Changing a minibinder, one residue at a time

The target is a nucleotidyltransferase domain protein from an unclassified Synechococcus.

Target sequence: MEPSLERPDQIYLFGSRARGDWDGLSDTDLLVVAANKHLAETWADQVLDSGLAEDVIGLDREAWAQLPKSTSVVWRNAAKVAIPLLAERP

Starting minibinder: SNMIEAQVDNLAKYADNPEILSIAAGVVVHVFSRKEIDEILEKLRKKYGEKVAAKAKKEFEKALNS

A model of the two together, with the target as the first chain:
């Protein structure tokens, strides 16, 4: 069996674990950034199915780039504290 | 740049943070092929030593067996 799915640009840890403000066993939240929305959502579904995280969000590159400008404080903070879990693309 | 070599350095960065290492290893096993995972482990051993490679291997095995 060979992998055929284009790799994501990055998978970030975010939420309370990334912020360091958890108490006890906090949820694991992951964010997948990929070349397009379909690819990002496909990876997010696969990662969610693995049981690795309680919530997995897929974003394309443009959506990721807009997070620091979001009207949501939750999303601006997620972008600020996100921890990259894969090698960063140049 | 070589994605495998960059990933080796990234995993080594988390070698002393077991919570982050566990999550990163889980992500790696879902993104990279088994051949690539084996290459990552061998390069970890050569560059960062047996102890770092063993930590990563343990976490990869946990993720693959869960």
């Amino acid at each position: 069996m060979e992998p055929s799915l284009e790799r994501p640009d990055q998978i970030y840890l975010f939420g309370s674990r990334a912020r360091g403000d958890w108490d006890g066993l906090s949820d694991t939240d992951l964010l997948v950034v990929a070349a397009n929305k379909h690819l990002a959502e496909t990876w997010a579904d696969q990662v969610l199915d693995s049981g690795l995280a309680e919530d997995v969000i897929g974003l394309d590159r443009e959506a990721w780039a807009q997070l620091p400008k979001s009207t949501s404080v939750v999303w601006r903070n997620a972008a600020k504290v996100a921890i990259p879990l894969l090698a960063e693309r140049p | 740049s070589n994605m495998i070599e960059a990933q080796v350095d990234n995993l080594a960065k988390y070698a002393d943070n077991p919570e982050i290492l566990s999550i990163a290893a889980g992500v790696v096993v879902h993104v990279f092929s088994r051949k690539e995972i084996d290459e990552i482990l061998e390069k970890l051993r050569k560059k960062y030593g047996e102890k770092v490679a063993a930590k990563a291997k343990k976490e990869f095995e946990k993720a693959l067996n869960s």

Every structure and binding outcome here is a computed prediction, with no experiment behind it.

Q: Is the binder's Q7W mutant worth pursuing?

A: No, it is predicted to bind worse, so the starting design remains the incumbent, the best so far. Q7, in the binder's first helix, rests against target L86 and A87 and hydrogen-bonds to the A87 backbone. The mutant has no reliable pose, perhaps because bulky tryptophan cannot reproduce that bond.

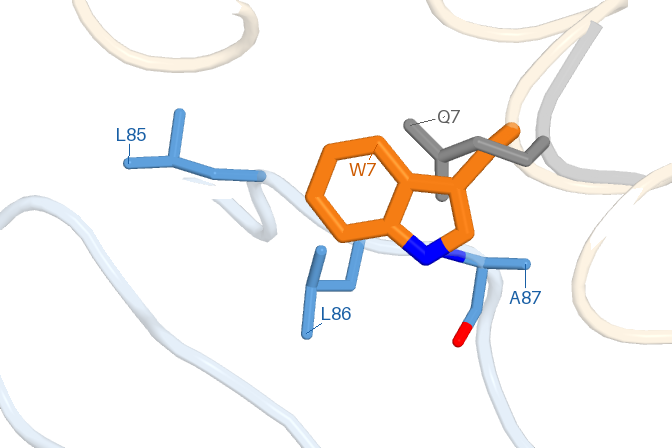
Q7W laid onto the earlier pose, with the old side chain gray, the new one orange and target L85, L86 and A87 blue. The close-ups each come from a single predicted structure, whose polar contacts are dashed; the discussion ignores those that don't recur across predictions.

Q: Does E36H bind the target better or worse than the incumbent?

A: Worse; predicted binding drops. E36, in the binder's third helix, forms a salt bridge with target R7. Histidine lacks the negative charge, which may be why the mutant cannot be placed with confidence.

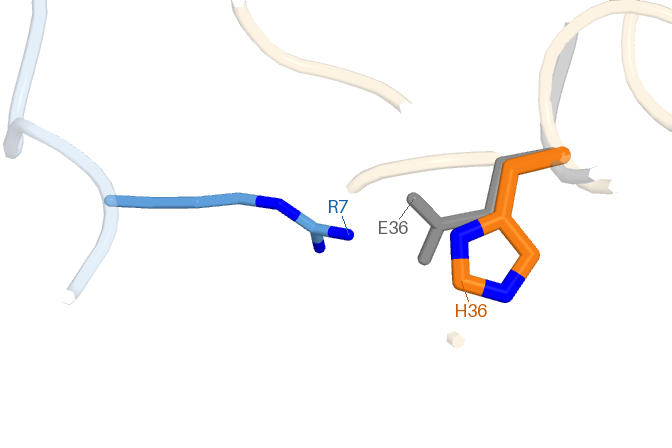
E36H overlaid on the earlier pose beside target R7.

Q: Is it true that Y14K would leave binding unaffected?

A: No, binding is expected to drop. The binder's first-helix Y14 lies against target I83 and hydrogen-bonds to the P84 backbone. The mutant's pose is uncertain, but flexible, charged lysine is plausibly a poor substitute for a ring that holds a hydroxyl in place.

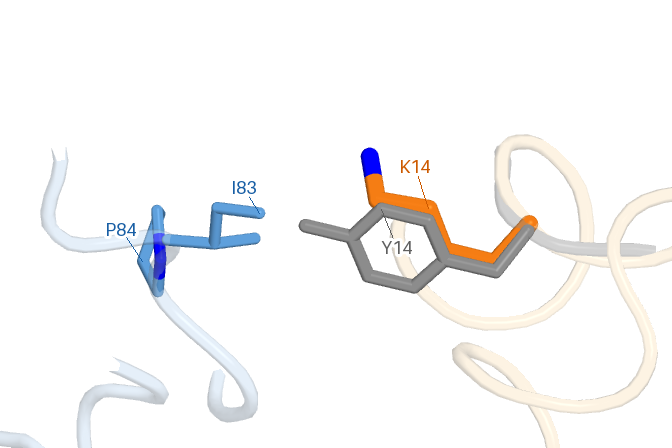
Y14K overlaid on the earlier pose near target I83 and P84.

Q: What does F32L do to binding?

A: It weakens predicted binding. F32, in the loop after the binder's second helix, leans on target R7. Leucine gives no dependable pose, and it lacks the flat aromatic face that can pair well with arginine.

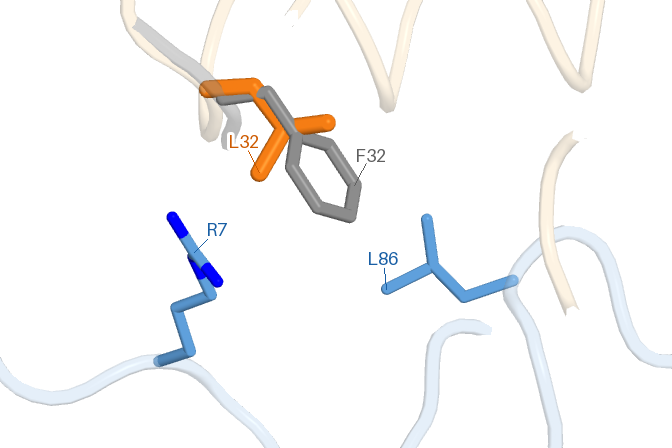
F32L set on the earlier pose near target R7 and L86.

Q: Is F32Y worth pursuing for binding?

A: Yes, it is predicted to bind better and becomes the incumbent. Tyrosine sits against target R7 just as phenylalanine does, so the contacts alone don't explain the gain. A ring with a polar edge may better suit this charged neighbor.

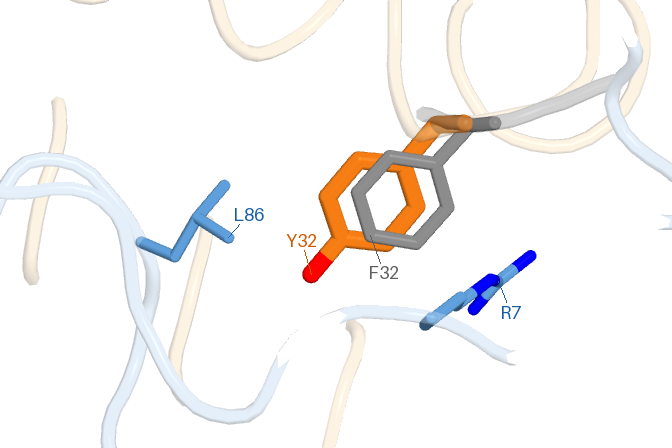
F32Y beside target R7 and L86.

Q: Would I20Y bind better or worse than the incumbent?

A: Worse, by prediction. I20, in the binder's second helix, only grazes target L13, I83 and L85. No clear pose emerges with tyrosine, so those light contacts may not mean there is room for a large ring.

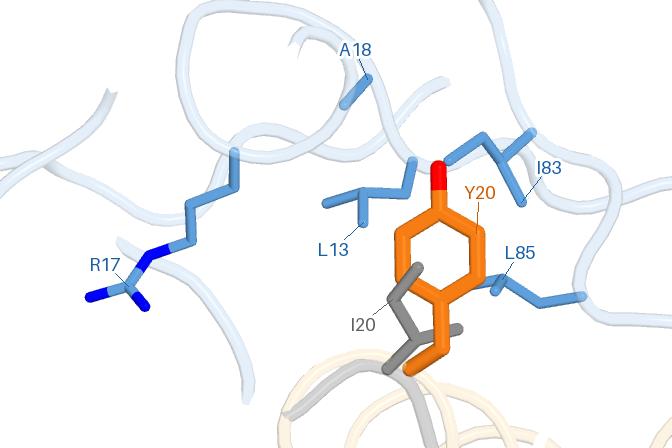
I20Y overlaid on the earlier pose near target L13, I83 and L85.

Q: Would E36Q leave binding unaffected?

A: No, computed binding falls, and the pose is unreliable. Glutamine keeps nearly the shape of binder E36 but cannot form its salt bridge with target R7, suggesting that the charge itself matters.

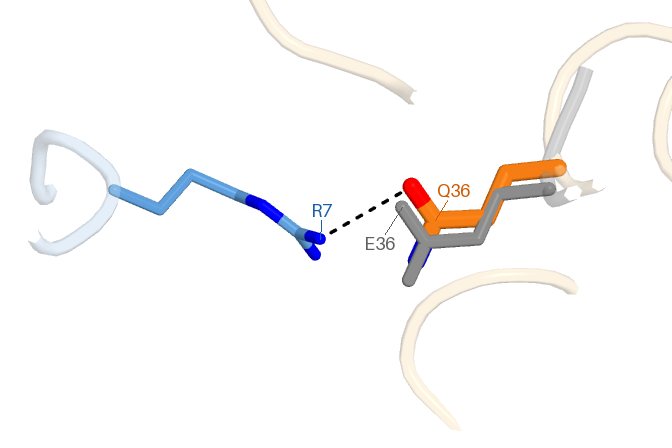
E36Q next to target R7.

Q: What does Y32R do to binding?

A: It weakens predicted binding sharply. The binder loop loses its ring against target R7, and no convincing pose remains. Placing a positive charge beside that arginine probably adds repulsion to the loss of aromatic contact.

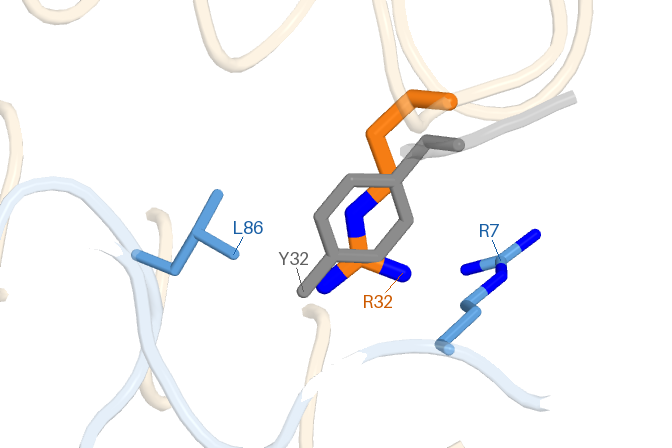
Y32R with target R7 and L86.

Q: Is V31A a mutant to pursue?

A: No, it is expected to bind worse. At the end of the binder's second helix, V31 touches target R7, W43 and L86. Alanine is probably too short to fill that space, though the mutant's placement is uncertain.

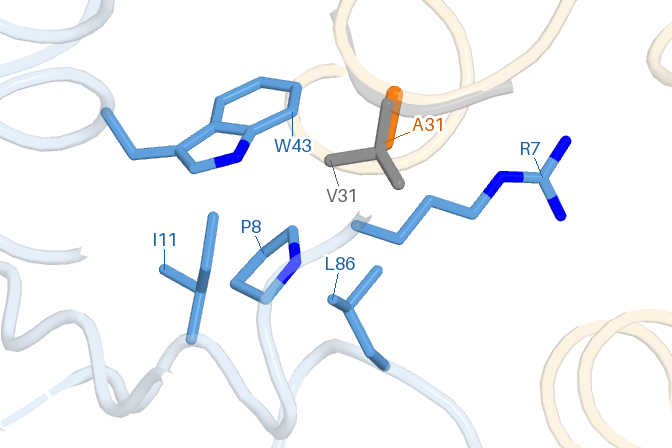
V31A set on the earlier pose among target R7, W43 and L86.

Q: If I order Y14M, should I expect better or worse binding than the incumbent's?

A: Worse; modelled binding drops, with no trustworthy pose. Methionine is greasy enough for target I83 but cannot donate the hydrogen bond that binder Y14 gives the target's P84 backbone. Together with Y14K, this suggests a need for the ring, its hydroxyl or both.

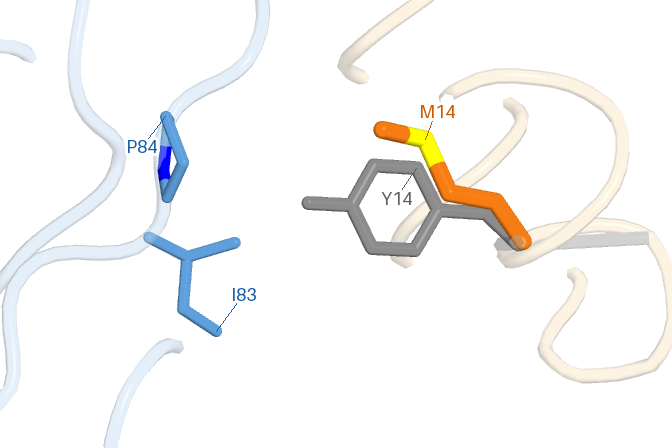
Y14M laid onto the earlier pose beside target I83 and P84.

Q: Is it true that A24E makes no difference to binding?

A: No, binding is predicted to fall. Little A24, in the binder's second helix, sits against target L85. Glutamate leaves the pose unresolved, plausibly because it pushes bulk and charge against a nonpolar side chain.

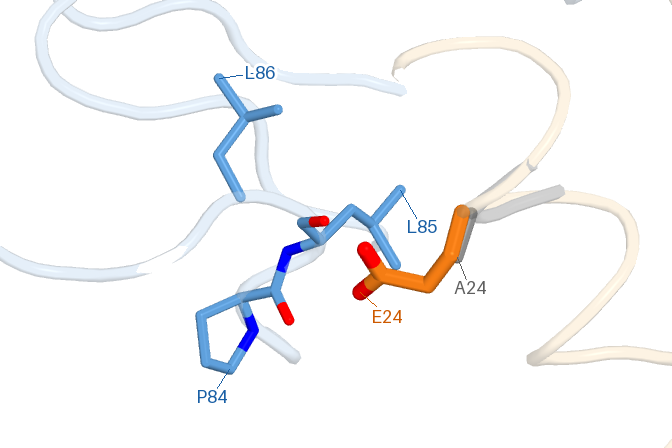
A24E overlaid on the earlier pose by target P84, L85 and L86.

Q: How does V27W affect binding?

A: It greatly weakens predicted binding. V27, in the binder's second helix, nestles among target I11, L52, L85 and L86. Tryptophan is hydrophobic too, but probably far too large for this pocket, and the mutant finds no reliable fit.

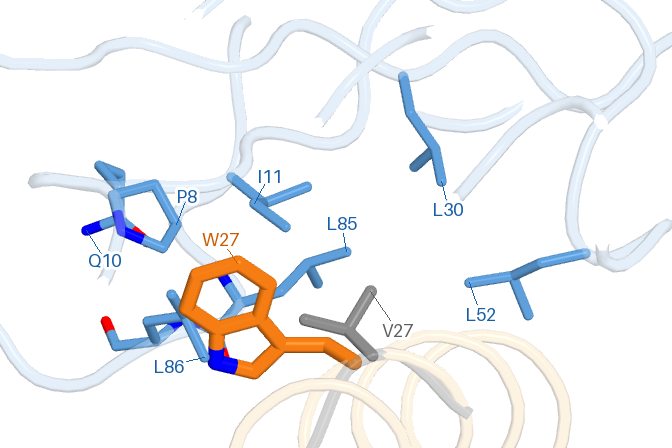
V27W set on the earlier pose among target I11, L52, L85 and L86.

Q: Is E19I worth taking further?

A: No, it is predicted to bind worse. The binder's second-helix E19, salt-bridged to target R17 in the starting design, lies against target W22 in the incumbent. With isoleucine, the binder adopts a different pose, where I19 meets target R7 and W43. The added greasy surface may encourage this less favorable arrangement.

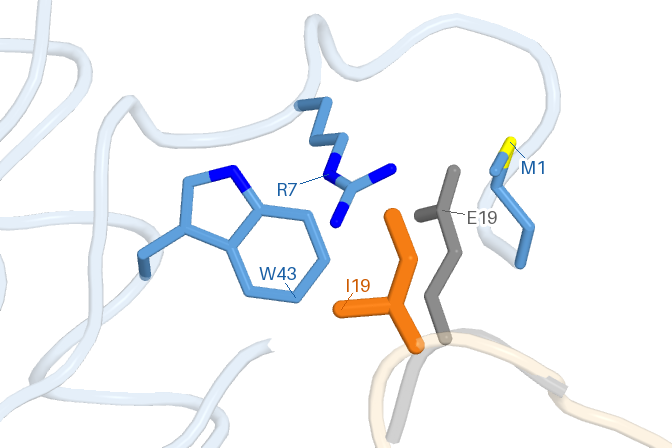
E19I with the old binder laid onto the new pose, near target M1, R7 and W43.

Q: Does I23A bind better or worse than the incumbent?

A: Far worse, in the prediction. I23, in the binder's second helix, reaches L13 and T28 on the target's strands. Alanine yields no credible pose, and trimming the side chain to a methyl likely leaves a gap in the interface.

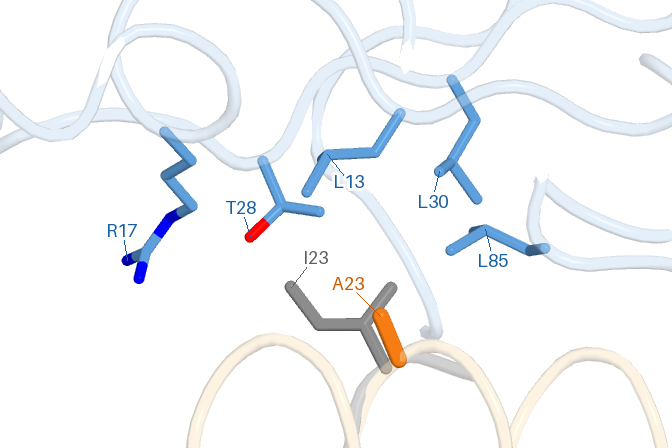
I23A overlaid on the earlier pose near target L13, T28 and L85.

Q: Would Q7R leave binding as it is?

A: No, expected binding drops. In the incumbent, binder Q7 hydrogen-bonds to the backbone of target L85 and A87 while touching L86 and A87. Arginine, like tryptophan, leaves the pose in doubt. Both can donate hydrogen bonds, so glutamine's size and amide geometry may be what counts.

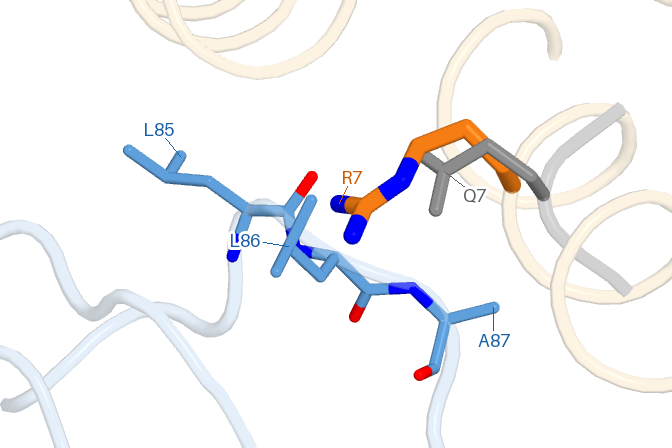
Q7R laid onto the earlier pose along target L85, L86 and A87.

Q: What does E19V do to binding?

A: It weakens computed binding. Binder E19 rests on target W22, whereas the valine mutant cannot be placed reliably. Valine and isoleucine both remove the charge and branch close to the backbone, and either feature could be the problem.

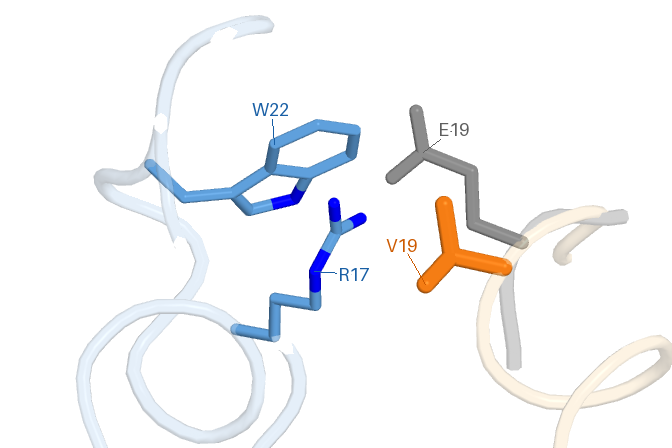
E19V set on the earlier pose beside target R17 and W22.

Q: Is E36K worth pursuing?

A: No, it is predicted to bind worse, with an uncertain pose. Lysine reverses the charge that lets binder E36 pair with target R7. Histidine, glutamine and lysine all lose ground, pointing to the missing salt bridge as the shared cause.

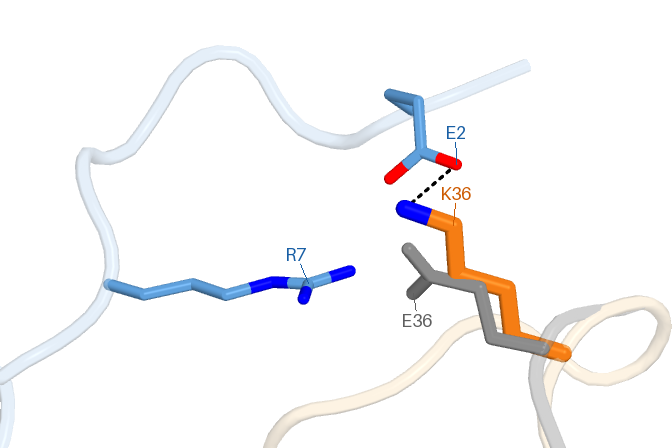
E36K with target E2 and R7.

Q: If I order H30V, should I expect better or worse binding than the incumbent's?

A: Far better; predicted binding improves greatly, and H30V joins F32Y in the incumbent. H30, in the binder's second helix, touches and hydrogen-bonds to target S50. Valine instead settles against W43, Q46 and V47 on the target's helix. A snug, largely nonpolar fit seems to be worth more here than the hydrogen bond.

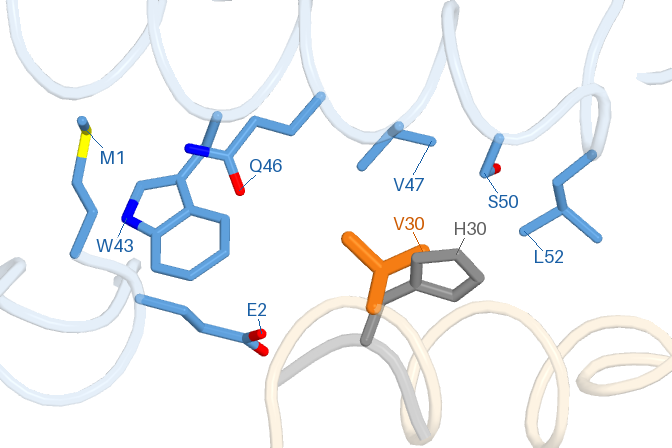
H30V facing target W43, Q46, V47 and S50.

Q: Is it true that I23L would leave binding unaffected?

A: No, predicted binding rises, and the change is kept. Leucine retains the contacts with target L13 and T28 and adds W22, L52 and L85, probably because branching farther from the backbone suits this pocket. Elsewhere, binder M3 now meets target P90 and binder I20 meets target W22. Binder Q7 loses its hydrogen bond to the target's L85 backbone, and binder Y14 loses contact with target I83, so the gain may reflect a wider adjustment.

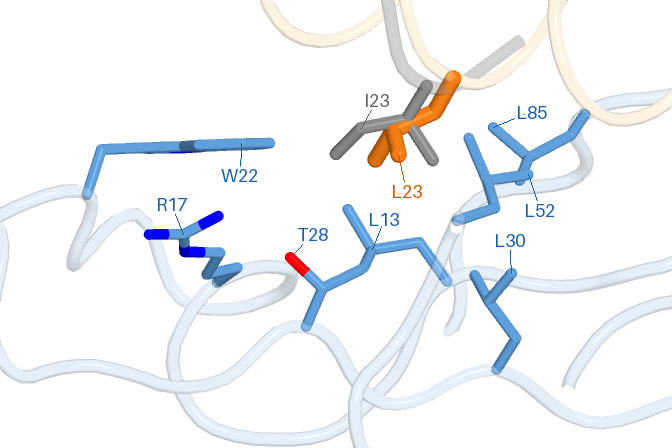
I23L among target L13, W22, T28, L52 and L85.

The best design overall carries I23L, H30V and F32Y. It is predicted to bind far better than the starting design, and its interface is modelled with confidence.

Final sequence: SNMIEAQVDNLAKYADNPEILSLAAGVVVVVYSRKEIDEILEKLRKKYGEKVAAKAKKEFEKALNS

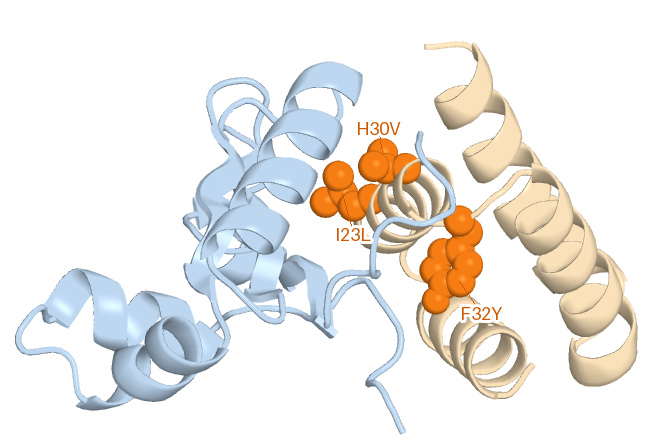
The final complex, with the target pale blue, the binder pale orange and the side chains changed by I23L, H30V and F32Y as orange spheres.

What does this target want from a binder? The predictions favor a second helix with well-fitted hydrophobic side chains: leucine at 23 reaching target L13, W22 and L52, valine at 27 among target I11, L52, L85 and L86, and valines at 30 and 31 against target W43. Size appears to matter in both directions, since alanine at binder position 23 and tryptophan at 27 each bring large predicted losses.

Around that core, the predictions favor more specific chemistry. Binder Q7, N10 and Y14 hydrogen-bond to the target backbone at A87, L85 and P84 respectively, though no mutant tests N10. Target R7 is best served by an aromatic ring at binder position 32, preferably tyrosine, and a negatively charged glutamate at 36. Beyond preserving these, the predictions argue against alanine at binder position 31, tyrosine at 20, glutamate at 24, a positive charge facing target R7, and isoleucine or valine in place of binder E19.